Interviewer: The target is a DUF3467 domain-containing protein from a Chloroflexota bacterium: MEADPELITIVEGPPPEFRTVNDEWMYSLLDSARPFFISLCQVRSLKGQILMERCQRTWHAQRSIHLDFPTMSGLRKQLEIVAAKYEALPEGDLLNLWVRHQPQDIQDNMPRRADEDEA

The starting nanobody, numbered sequentially along its chain, is: DVQLVESGGGLVQPGGSLRLSCAASGRSISGFIMGWFRQAPGKAREFVVAIYSDGSTDDAVSLEGRFTISRDNAKNTVYLQINSLRPEDTAVYYCASRELFNPRLPLRPENFDYWGQGTLVTVSS

Backbone model:
């Protein structure tokens, strides 16, 4: 029997933005069977530590946990979270979530570069 | 930044017990993986035990369960209880912290972010 993946769901606010990253530690996340990218999503949450502990428990149970988020078009997508880091800040917790994906999976959630309209 | 200060090291006889403390400052450690490492003279720093934010622990199998980690988030402090001490346990013991949860990243020294200066434990009769 296969269990459904655990979710961290973004239900309010604007669709999240992702930044593709290439830090040295991420090489432990790469899968040689198929190419993919790693991108960072930063989420403000008053419950950031609880969300981190859900990630840890899920991974200890050898299950996956996914970020469930809206695209700019309003459709929802789910991407596997492969690493997490929690930061307690005066203005609220910041949860750093790294997701793995294909390029097209986050196309609608990439920050728009300022110089793209000038060309 | 996180600053870590170990204490509680000293001279102890074989078969004895010792409790080390690691006081953290600068940031709360409640979301961190906290660990203890040790380094005997002329040897590489090696993993002893770690505790995760949910209280679960991993320990080095070769140490036969003689090393127990605990954390007190209210005091921002981590402890190491060492029982049945042996001469080969003589080492400098280091407290370390790691913010990143990555299930594929092993508990090795290069994967921890902040380190204390260490406390010496000497086991001799």
């Amino acid at each position: 029997m296969e269990a459904d993946p655990e979710l961290i769901t973004i239900v309010e606010g604007p669709p999240p933005e992702f930044r593709t990253v290439n830090d040295e530690w991420m090489y432990s996340l790469l899968d040689s069977a198929r190419p993919f990218f790693i991108s960072l999503c930063q989420v403000r949450s008053l419950k950031g530590q609880i969300l981190m502990e859900r990630c840890q428990r899920t991974w200890h149970a050898q299950r996956s946990i996914h970020l469930d988020f809206p695209t700019m078009s309003g459709l929802r997508k789910q991407l596997e979270i492969v690493a997490a880091k929690y930061e307690a800040l005066p203005e609220g917790d910041l949860l750093n979530l790294w997701v793995r994906h294909q390029p097209q999976d986050i196309q609608d959630n990439m920050p728009r570069r300022a110089d793209e309209d000038e060309a | 930044d996180v600053q870590l200060v170990e204490s509680g090291g000293g001279l102890v006889q074989p078969g004895g017990s010792l409790r080390l403390s690691c006081a953290a400052s600068g940031r709360s450690i409640s979301g961190f993986i906290m660990g203890w490492f040790r380094q005997a003279p002329g040897k590489a720093r090696e993993f002893v035990v770690a505790i995760y934010s949910d209280g679960s622990t991993d320990d080095a199998v070769s140490l036969e369960g003689r090393f127990t980690i605990s954390r007190d988030n209210a005091k921002n402090t981590v402890y190491l209880q060492i029982n049945s001490l042996r001469p080969e346990d003589t080492a400098v013991y280091y407290c370390a912290s790691r913010e990143l949860f990555n299930p594929r990243l092993p508990l090795r020294p290069e994967n921890f972010d902040y380190w204390g200066q260490g406390t010496l434990v000497t086991v001799s009769s």

Designer: Every structure and every verdict on binding here comes from computed prediction, not measurement.

Interviewer: The first design combines Asn102Ser and Arg104Lys in the binder's CDR3. Asn102 hydrogen-bonds to target Ser28 and rests on Leu29 and Ala83. Arg104 touches Leu29 and bonds to its backbone, near the target's like-charged Arg100. Is the pair favourable or unfavourable?

Designer: Favourable, by prediction, so it becomes the current lead. Ser102 keeps Ala83 and hydrogen-bonds to the backbone of target Val82. Lys104 stays on Leu29 without the bond, still near Arg100. Small serine may fit better against the target's strand, but neither mutation can be credited alone.

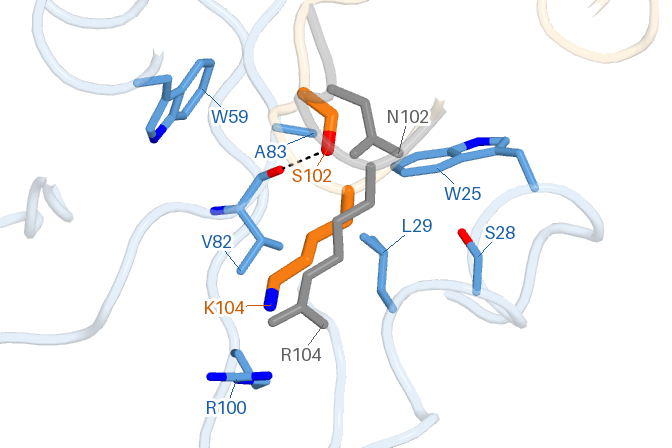
Asn102Ser and Arg104Lys near target Ser28, Leu29, Val82, Ala83 and Arg100, with old side chains gray, new ones orange and target residues blue. Dashes in these pictures mark polar contacts in a single prediction; some don't hold up in repeat predictions, and the text doesn't count them.

Interviewer: In CDR2, Ser53 only grazes target Glu53 and Gln56. With Ser53Gly, would the nanobody be a stronger binder or a weaker one?

Designer: Neither, in the prediction, so the serine stays. Glycine just brushes Glu53, and there is probably little contact to lose at this stage.

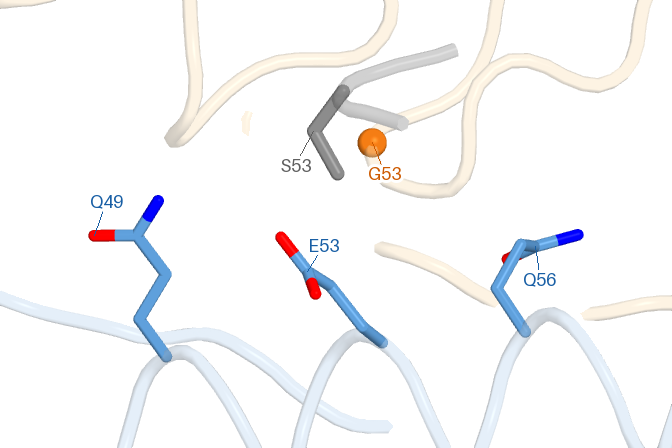
Ser53Gly with target Gln49, Glu53 and Gln56.

Interviewer: Lys104 lies against target Leu29, close to Arg100. Suppose I claim that Lys104His binds better than the current lead. Do you agree?

Designer: I agree, it is predicted to bind better, and it takes the lead. His104 contacts both Leu29 and Val82. Mostly uncharged histidine likely relieves repulsion from Arg100 while laying its ring on a hydrophobic patch.

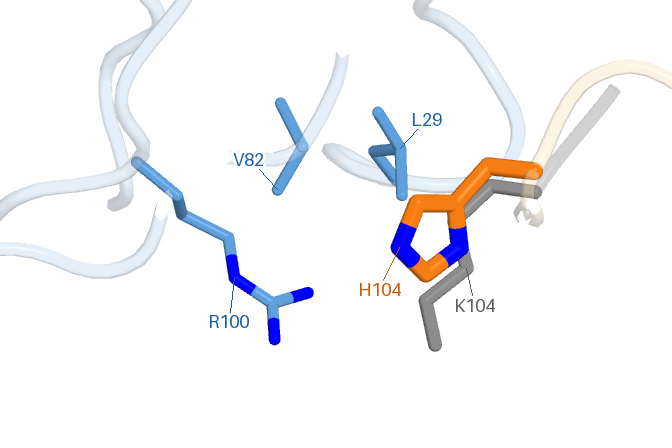
Lys104His with target Leu29, Val82 and Arg100.

Interviewer: Take Ser53Arg with Asp58Tyr, both in CDR2. Ser53 skims target Glu53 and Gln56, and Asp58 skims His60. Beneficial, detrimental or neutral?

Designer: The prediction is detrimental, so both are dropped. Arg53 hydrogen-bonds to target Gln49 and Tyr58 hardly meets His60, while binder Ser56 loses its bond to His60. The added bulk may shift the loop, though either mutation could be responsible.

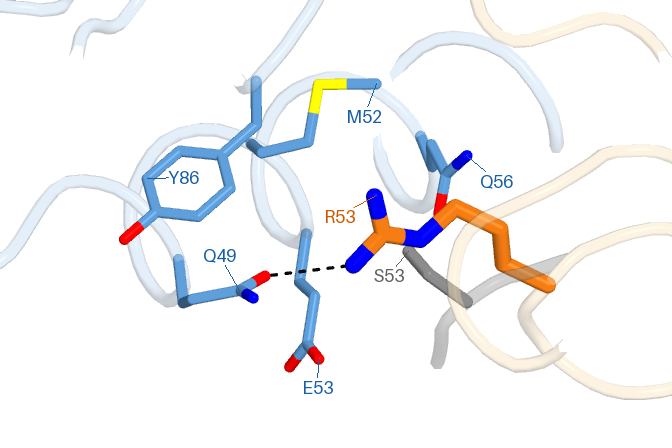
Ser53Arg with target Gln49, Glu53 and Gln56.

Interviewer: Tyr52 in CDR2 rests against Gln56 and His60 on a target helix. Does Tyr52Ala lose or gain affinity?

Designer: It loses predicted affinity, and the lead stands. Ala52 makes no lasting contact, and a new backbone hydrogen bond from binder Asp54 to Gln56 doesn't compensate. That helix surface seems to need a broad side chain covering it.

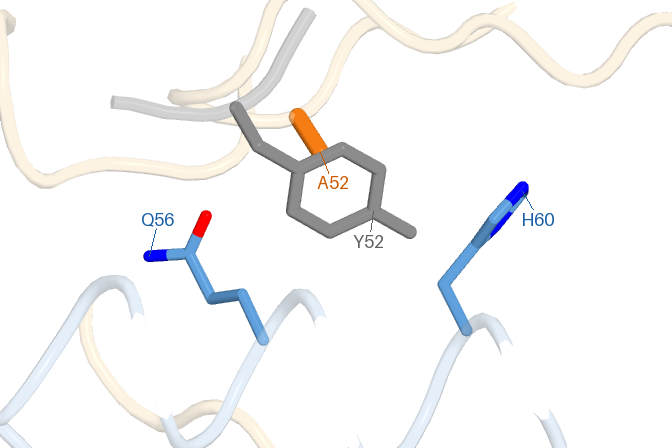
Tyr52Ala with target Gln56 and His60.

Interviewer: What about Tyr52Trp with Leu100Ile? Tyr52 covers target Gln56 and His60, and Leu100 in CDR3 sits against Trp25, Ala83 and Trp98. Would I regret ordering it?

Designer: No, modelled binding improves, and this is the new lead. Trp52 covers the same residues, while Ile100 keeps both tryptophans and trades Ala83 for Lys85. Binder Ser53 and Asp54 gain backbone hydrogen bonds to Gln56, and Ser56 settles against His60. The larger ring may seat CDR2 better, but the two mutations' effects aren't separated.

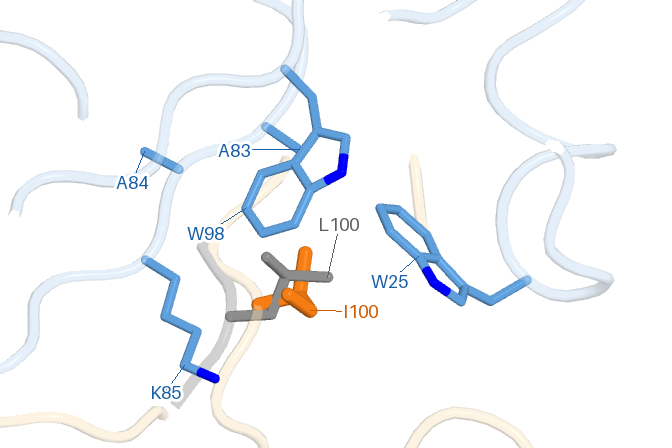
Leu100Ile with target Trp25, Ala83, Lys85 and Trp98.

Interviewer: Pro106 in CDR3 has only a glancing contact with target Ser28. Is Pro106Phe favourable or unfavourable?

Designer: Strongly unfavourable in the prediction, so proline stays. The variant has no reliable binding pose, so contacts can't explain the result. Proline restricts the backbone and may hold the loop in shape.

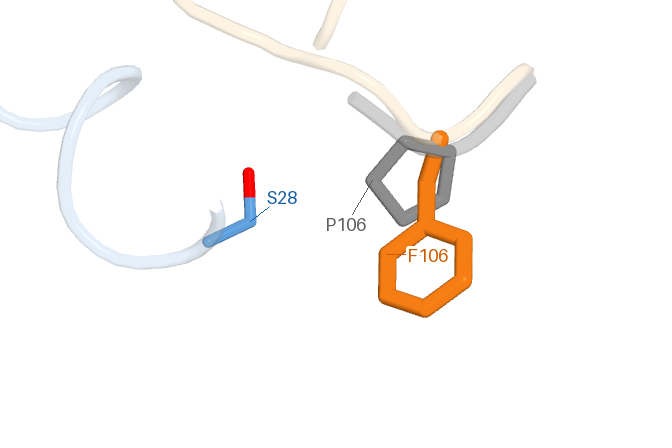
Pro106Phe near target Ser28, with the variant laid onto the earlier design's pose.

Interviewer: Consider Gly31Pro with Ser53His. Gly31 in CDR1 has no stable target contact, and Ser53 now hydrogen-bonds to target Gln56 through both backbone and side chain. Better or worse?

Designer: Much worse, as computed, and neither is kept. Pro31 grazes target Gln49. His53 lies against Glu53 and Gln56 and still bonds to Gln56, but binder Asp54 loses its packing and backbone bond there. New CDR3 contacts with target Trp59 and Leu29 don't rescue it. Histidine may crowd CDR2, or proline may strain CDR1.

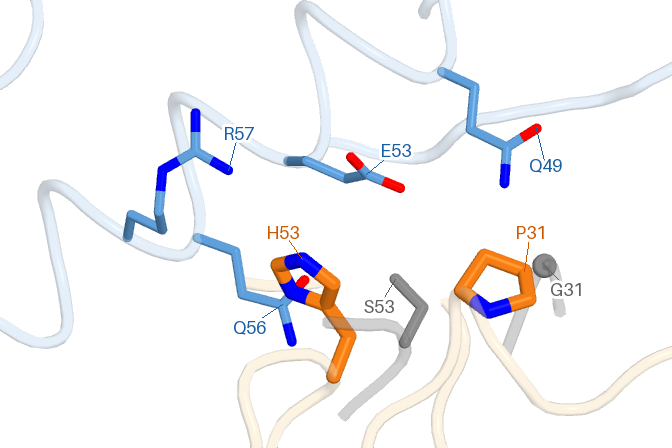
Ser53His and Gly31Pro with target Gln49, Glu53, Gln56 and Arg57.

Interviewer: Ser30 in CDR1 scarcely reaches target Gln49 in the current lead. My claim is that Ser30Phe binds better. Agree or disagree?

Designer: Agree, it is expected to bind better, and it becomes the lead. Phe30 nestles against Gln49, Met52 and Glu53 on the helix and Tyr86 on a strand. The ring probably buries surface that serine is too short to cover.

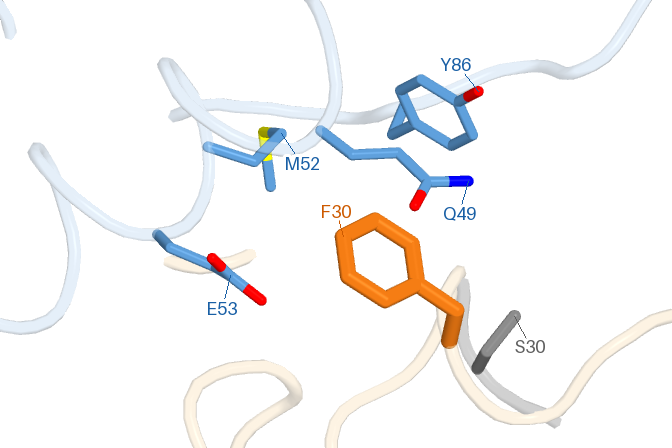
Ser30Phe with target Gln49, Met52, Glu53 and Tyr86.

Interviewer: Gly31 now brushes target Tyr86, and Glu110 in CDR3 has no persistent contact. Which label fits Gly31Ala with Glu110Gln: beneficial, detrimental or neutral?

Designer: Neutral, by prediction, so the lead is unchanged. Ala31 also just brushes Tyr86, and Gln110 stays clear of the target. Both positions seem too peripheral for such mild mutations to matter.

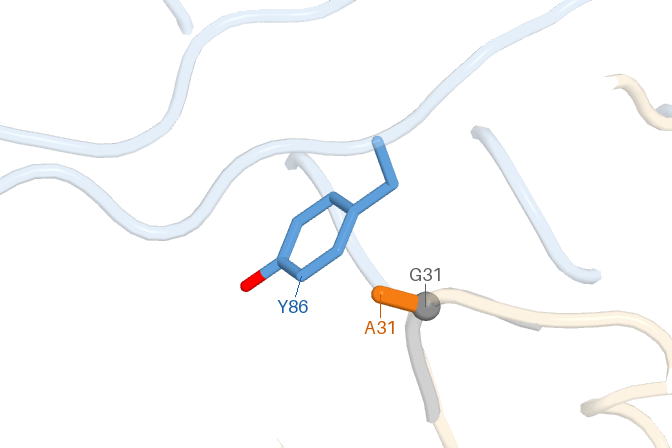
Gly31Ala with target Tyr86.

Interviewer: Now pair Ser53Arg with Asp58Asn. Ser53 has its hydrogen bonds to target Gln56, and Asp58 lightly touches His60. Is affinity lost or gained?

Designer: A lot of predicted affinity is lost, and the pair is discarded. Arg53 keeps the backbone bond to Gln56 and reaches Gln49, while Asn58 has no steady contact. Binder Phe30 comes away from Gln49, Met52 and Glu53. Arginine may compete for the ring's space, though it is never tried alone.

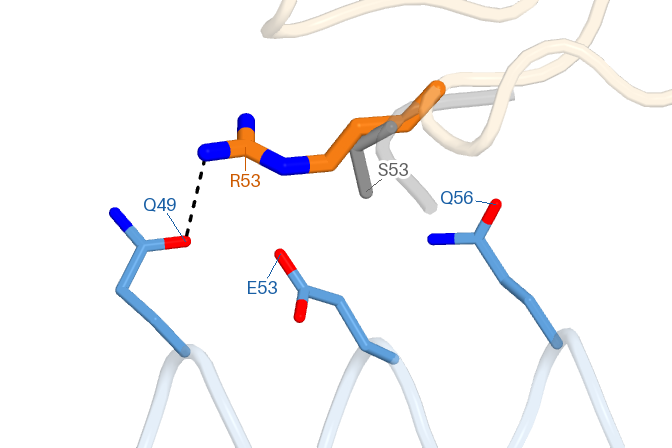
Ser53Arg with target Gln49, Glu53 and Gln56.

Interviewer: Ser102 bonds to the backbone of target Val82 and touches Ala83. Is Ser102Ile an order I'd regret?

Designer: Probably, since computed binding gets far worse. Serine stays. Ile102 contacts target Trp25 and Leu29 instead, and has no hydroxyl to bond with Val82. Binder His104 also loses a backbone bond to Ser28, and Phe30 and Asp54 lose some packing. The site seems to suit a small hydrogen-bonding residue, despite its hydrophobic neighbours.

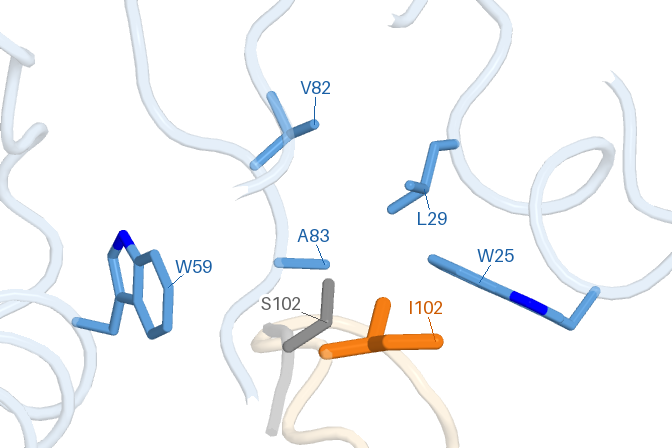
Ser102Ile with target Trp25, Leu29, Val82 and Ala83.

Interviewer: Ile100 sits among target Trp25, Lys85 and Trp98. Is Ile100Phe favourable or unfavourable?

Designer: It is modelled as unfavourable, so isoleucine remains. Phe100 meets the same residues, but binder His104 loses its backbone bond to Ser28. The bigger ring may nudge CDR3 out of place without reaching anything new.

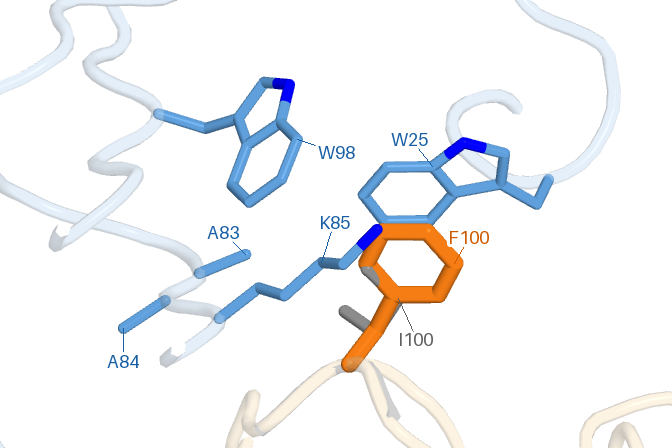
Ile100Phe with target Trp25, Lys85 and Trp98.

Interviewer: Ser53 hydrogen-bonds to target Gln56, and Leu105 in CDR3 leans on Trp25. Would Ser53Asp with Leu105Val bind better or worse?

Designer: Far worse, according to the prediction, and neither carries forward. Asp53 gives up Gln56 and merely grazes His60, while Val105 loses steady contact. The bonds from binder Ser56 to His60 and His104 to Ser28 also go. Target Glu53 may repel the aspartate, and valine may be too short, but the blame can't be divided.

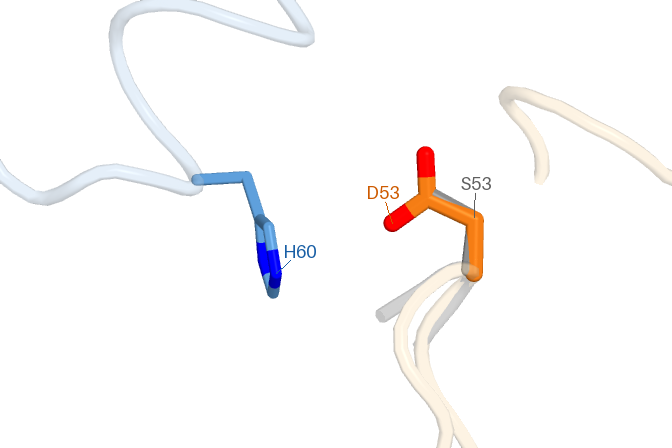
Ser53Asp near target His60, with the old binder laid onto the new pose.

Interviewer: Asp54 touches target Glu53 and Gln56 and hydrogen-bonds with Gln56 and Arg57. Ser102 holds Val82 and Ala83. I claim that Asp54Glu with Ser102Met beats the current lead. Do you agree?

Designer: I disagree, as predicted binding is much weaker. The lead holds. Glu54 touches Glu53 and Arg57 and keeps its backbone bond to Gln56, but loses the bond to Arg57. Met102 meets Trp25, Leu29 and Ala83, without bonding to Val82. That echoes Ser102Ile and suggests trouble with bulk at 102, though Glu54 may contribute.

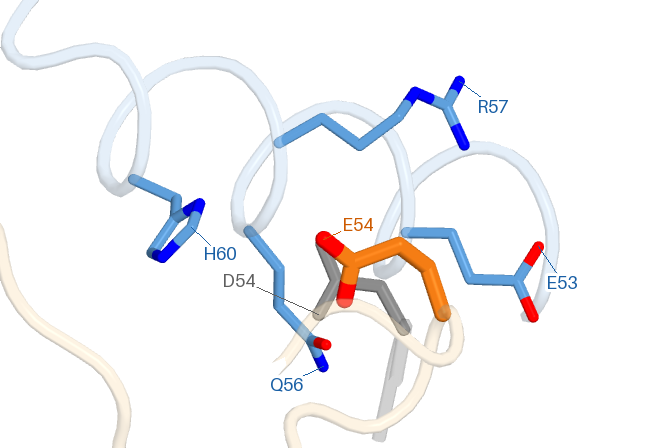
Asp54Glu with target Glu53, Gln56, Arg57 and His60.

Interviewer: Asp54 lies along target Glu53, Gln56 and Arg57, and binder Ser56 touches and hydrogen-bonds to His60. Is Asp54Asn with Ser56Tyr beneficial, detrimental or neutral?

Designer: Neutral in the model, so it doesn't replace the lead. Asn54 keeps Gln56 and bonds to His60 rather than Arg57. Tyr56 rests on His60 without a bond, and binder His104 loses its bond to Ser28. Gains and losses plausibly cancel.

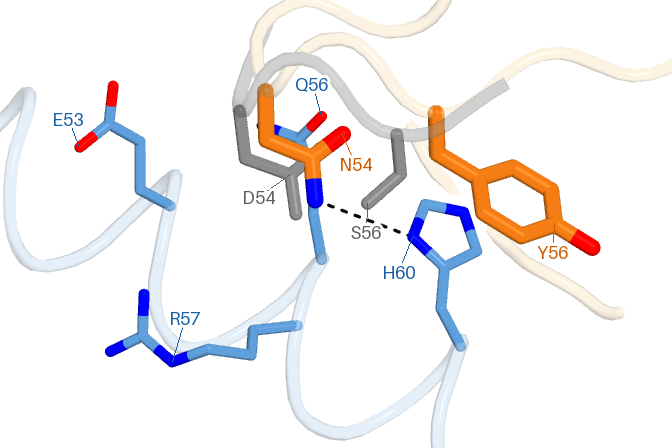
Asp54Asn and Ser56Tyr with target Glu53, Gln56, Arg57 and His60.

Interviewer: Leu105 rests on target Trp25. Does Leu105Ala lose or gain affinity?

Designer: It loses a great deal of predicted affinity, so leucine stays. Ala105 leaves Trp25 and only skims Ser28, and binder Phe30 slips off Met52. As the valine variant hints, this position probably needs enough hydrophobic length to reach the tryptophan.

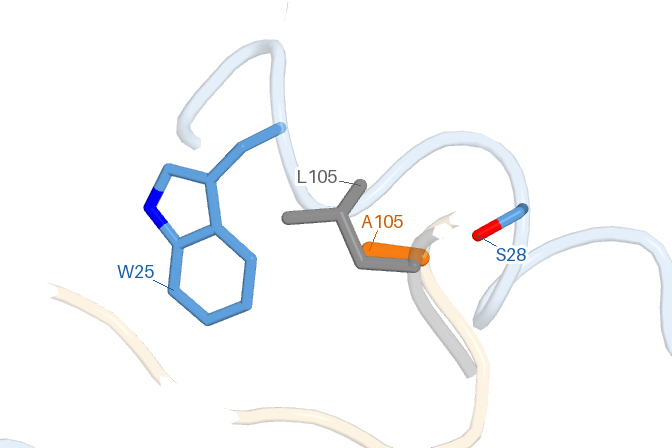
Leu105Ala with target Trp25 and Ser28.

Interviewer: Which design is best overall?

Designer: The one that adds Ser30Phe to Tyr52Trp, Leu100Ile, Asn102Ser and, by way of lysine, Arg104His. It is predicted to bind far better than the start, with a confidently modelled interface.

Its sequence is: DVQLVESGGGLVQPGGSLRLSCAASGRSIFGFIMGWFRQAPGKAREFVVAIWSDGSTDDAVSLEGRFTISRDNAKNTVYLQINSLRPEDTAVYYCASREIFSPHLPLRPENFDYWGQGTLVTVSS

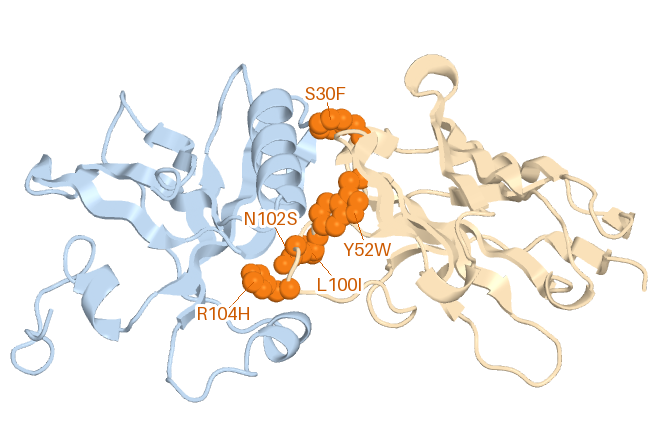
The whole final complex, with the target pale blue, the binder pale orange and side chains that differ from the start as orange spheres.

Interviewer: So what does this target want from a binder?

Designer: The predictions favour aromatic rings along its helix: binder Phe30 between target Met52 and Tyr86, and Trp52 over Gln56 and His60. Beside them, they favour a small serine at 53 bonding to Gln56, with some latitude at 54 and 56.

In CDR3 they favour aliphatic Ile100 against target Trp25 and Trp98, small polar Ser102 at the Val82 backbone, mostly neutral His104 near Arg100, and Leu105 reaching Trp25. Three unchanged binder residues also carry the modelled interface. Glu99 forms a salt bridge with target Lys85, Phe101 contacts Met52 and Gln56 and pairs backbones with Ala84, and Pro103 rests on Trp59.

They argue against shrinking 52 or 105, an aromatic at 100, bulky hydrophobes at 102, positive charge at 104 and phenylalanine in place of Pro106. Large or charged residues at 53 also look risky, though that evidence comes only from paired mutations.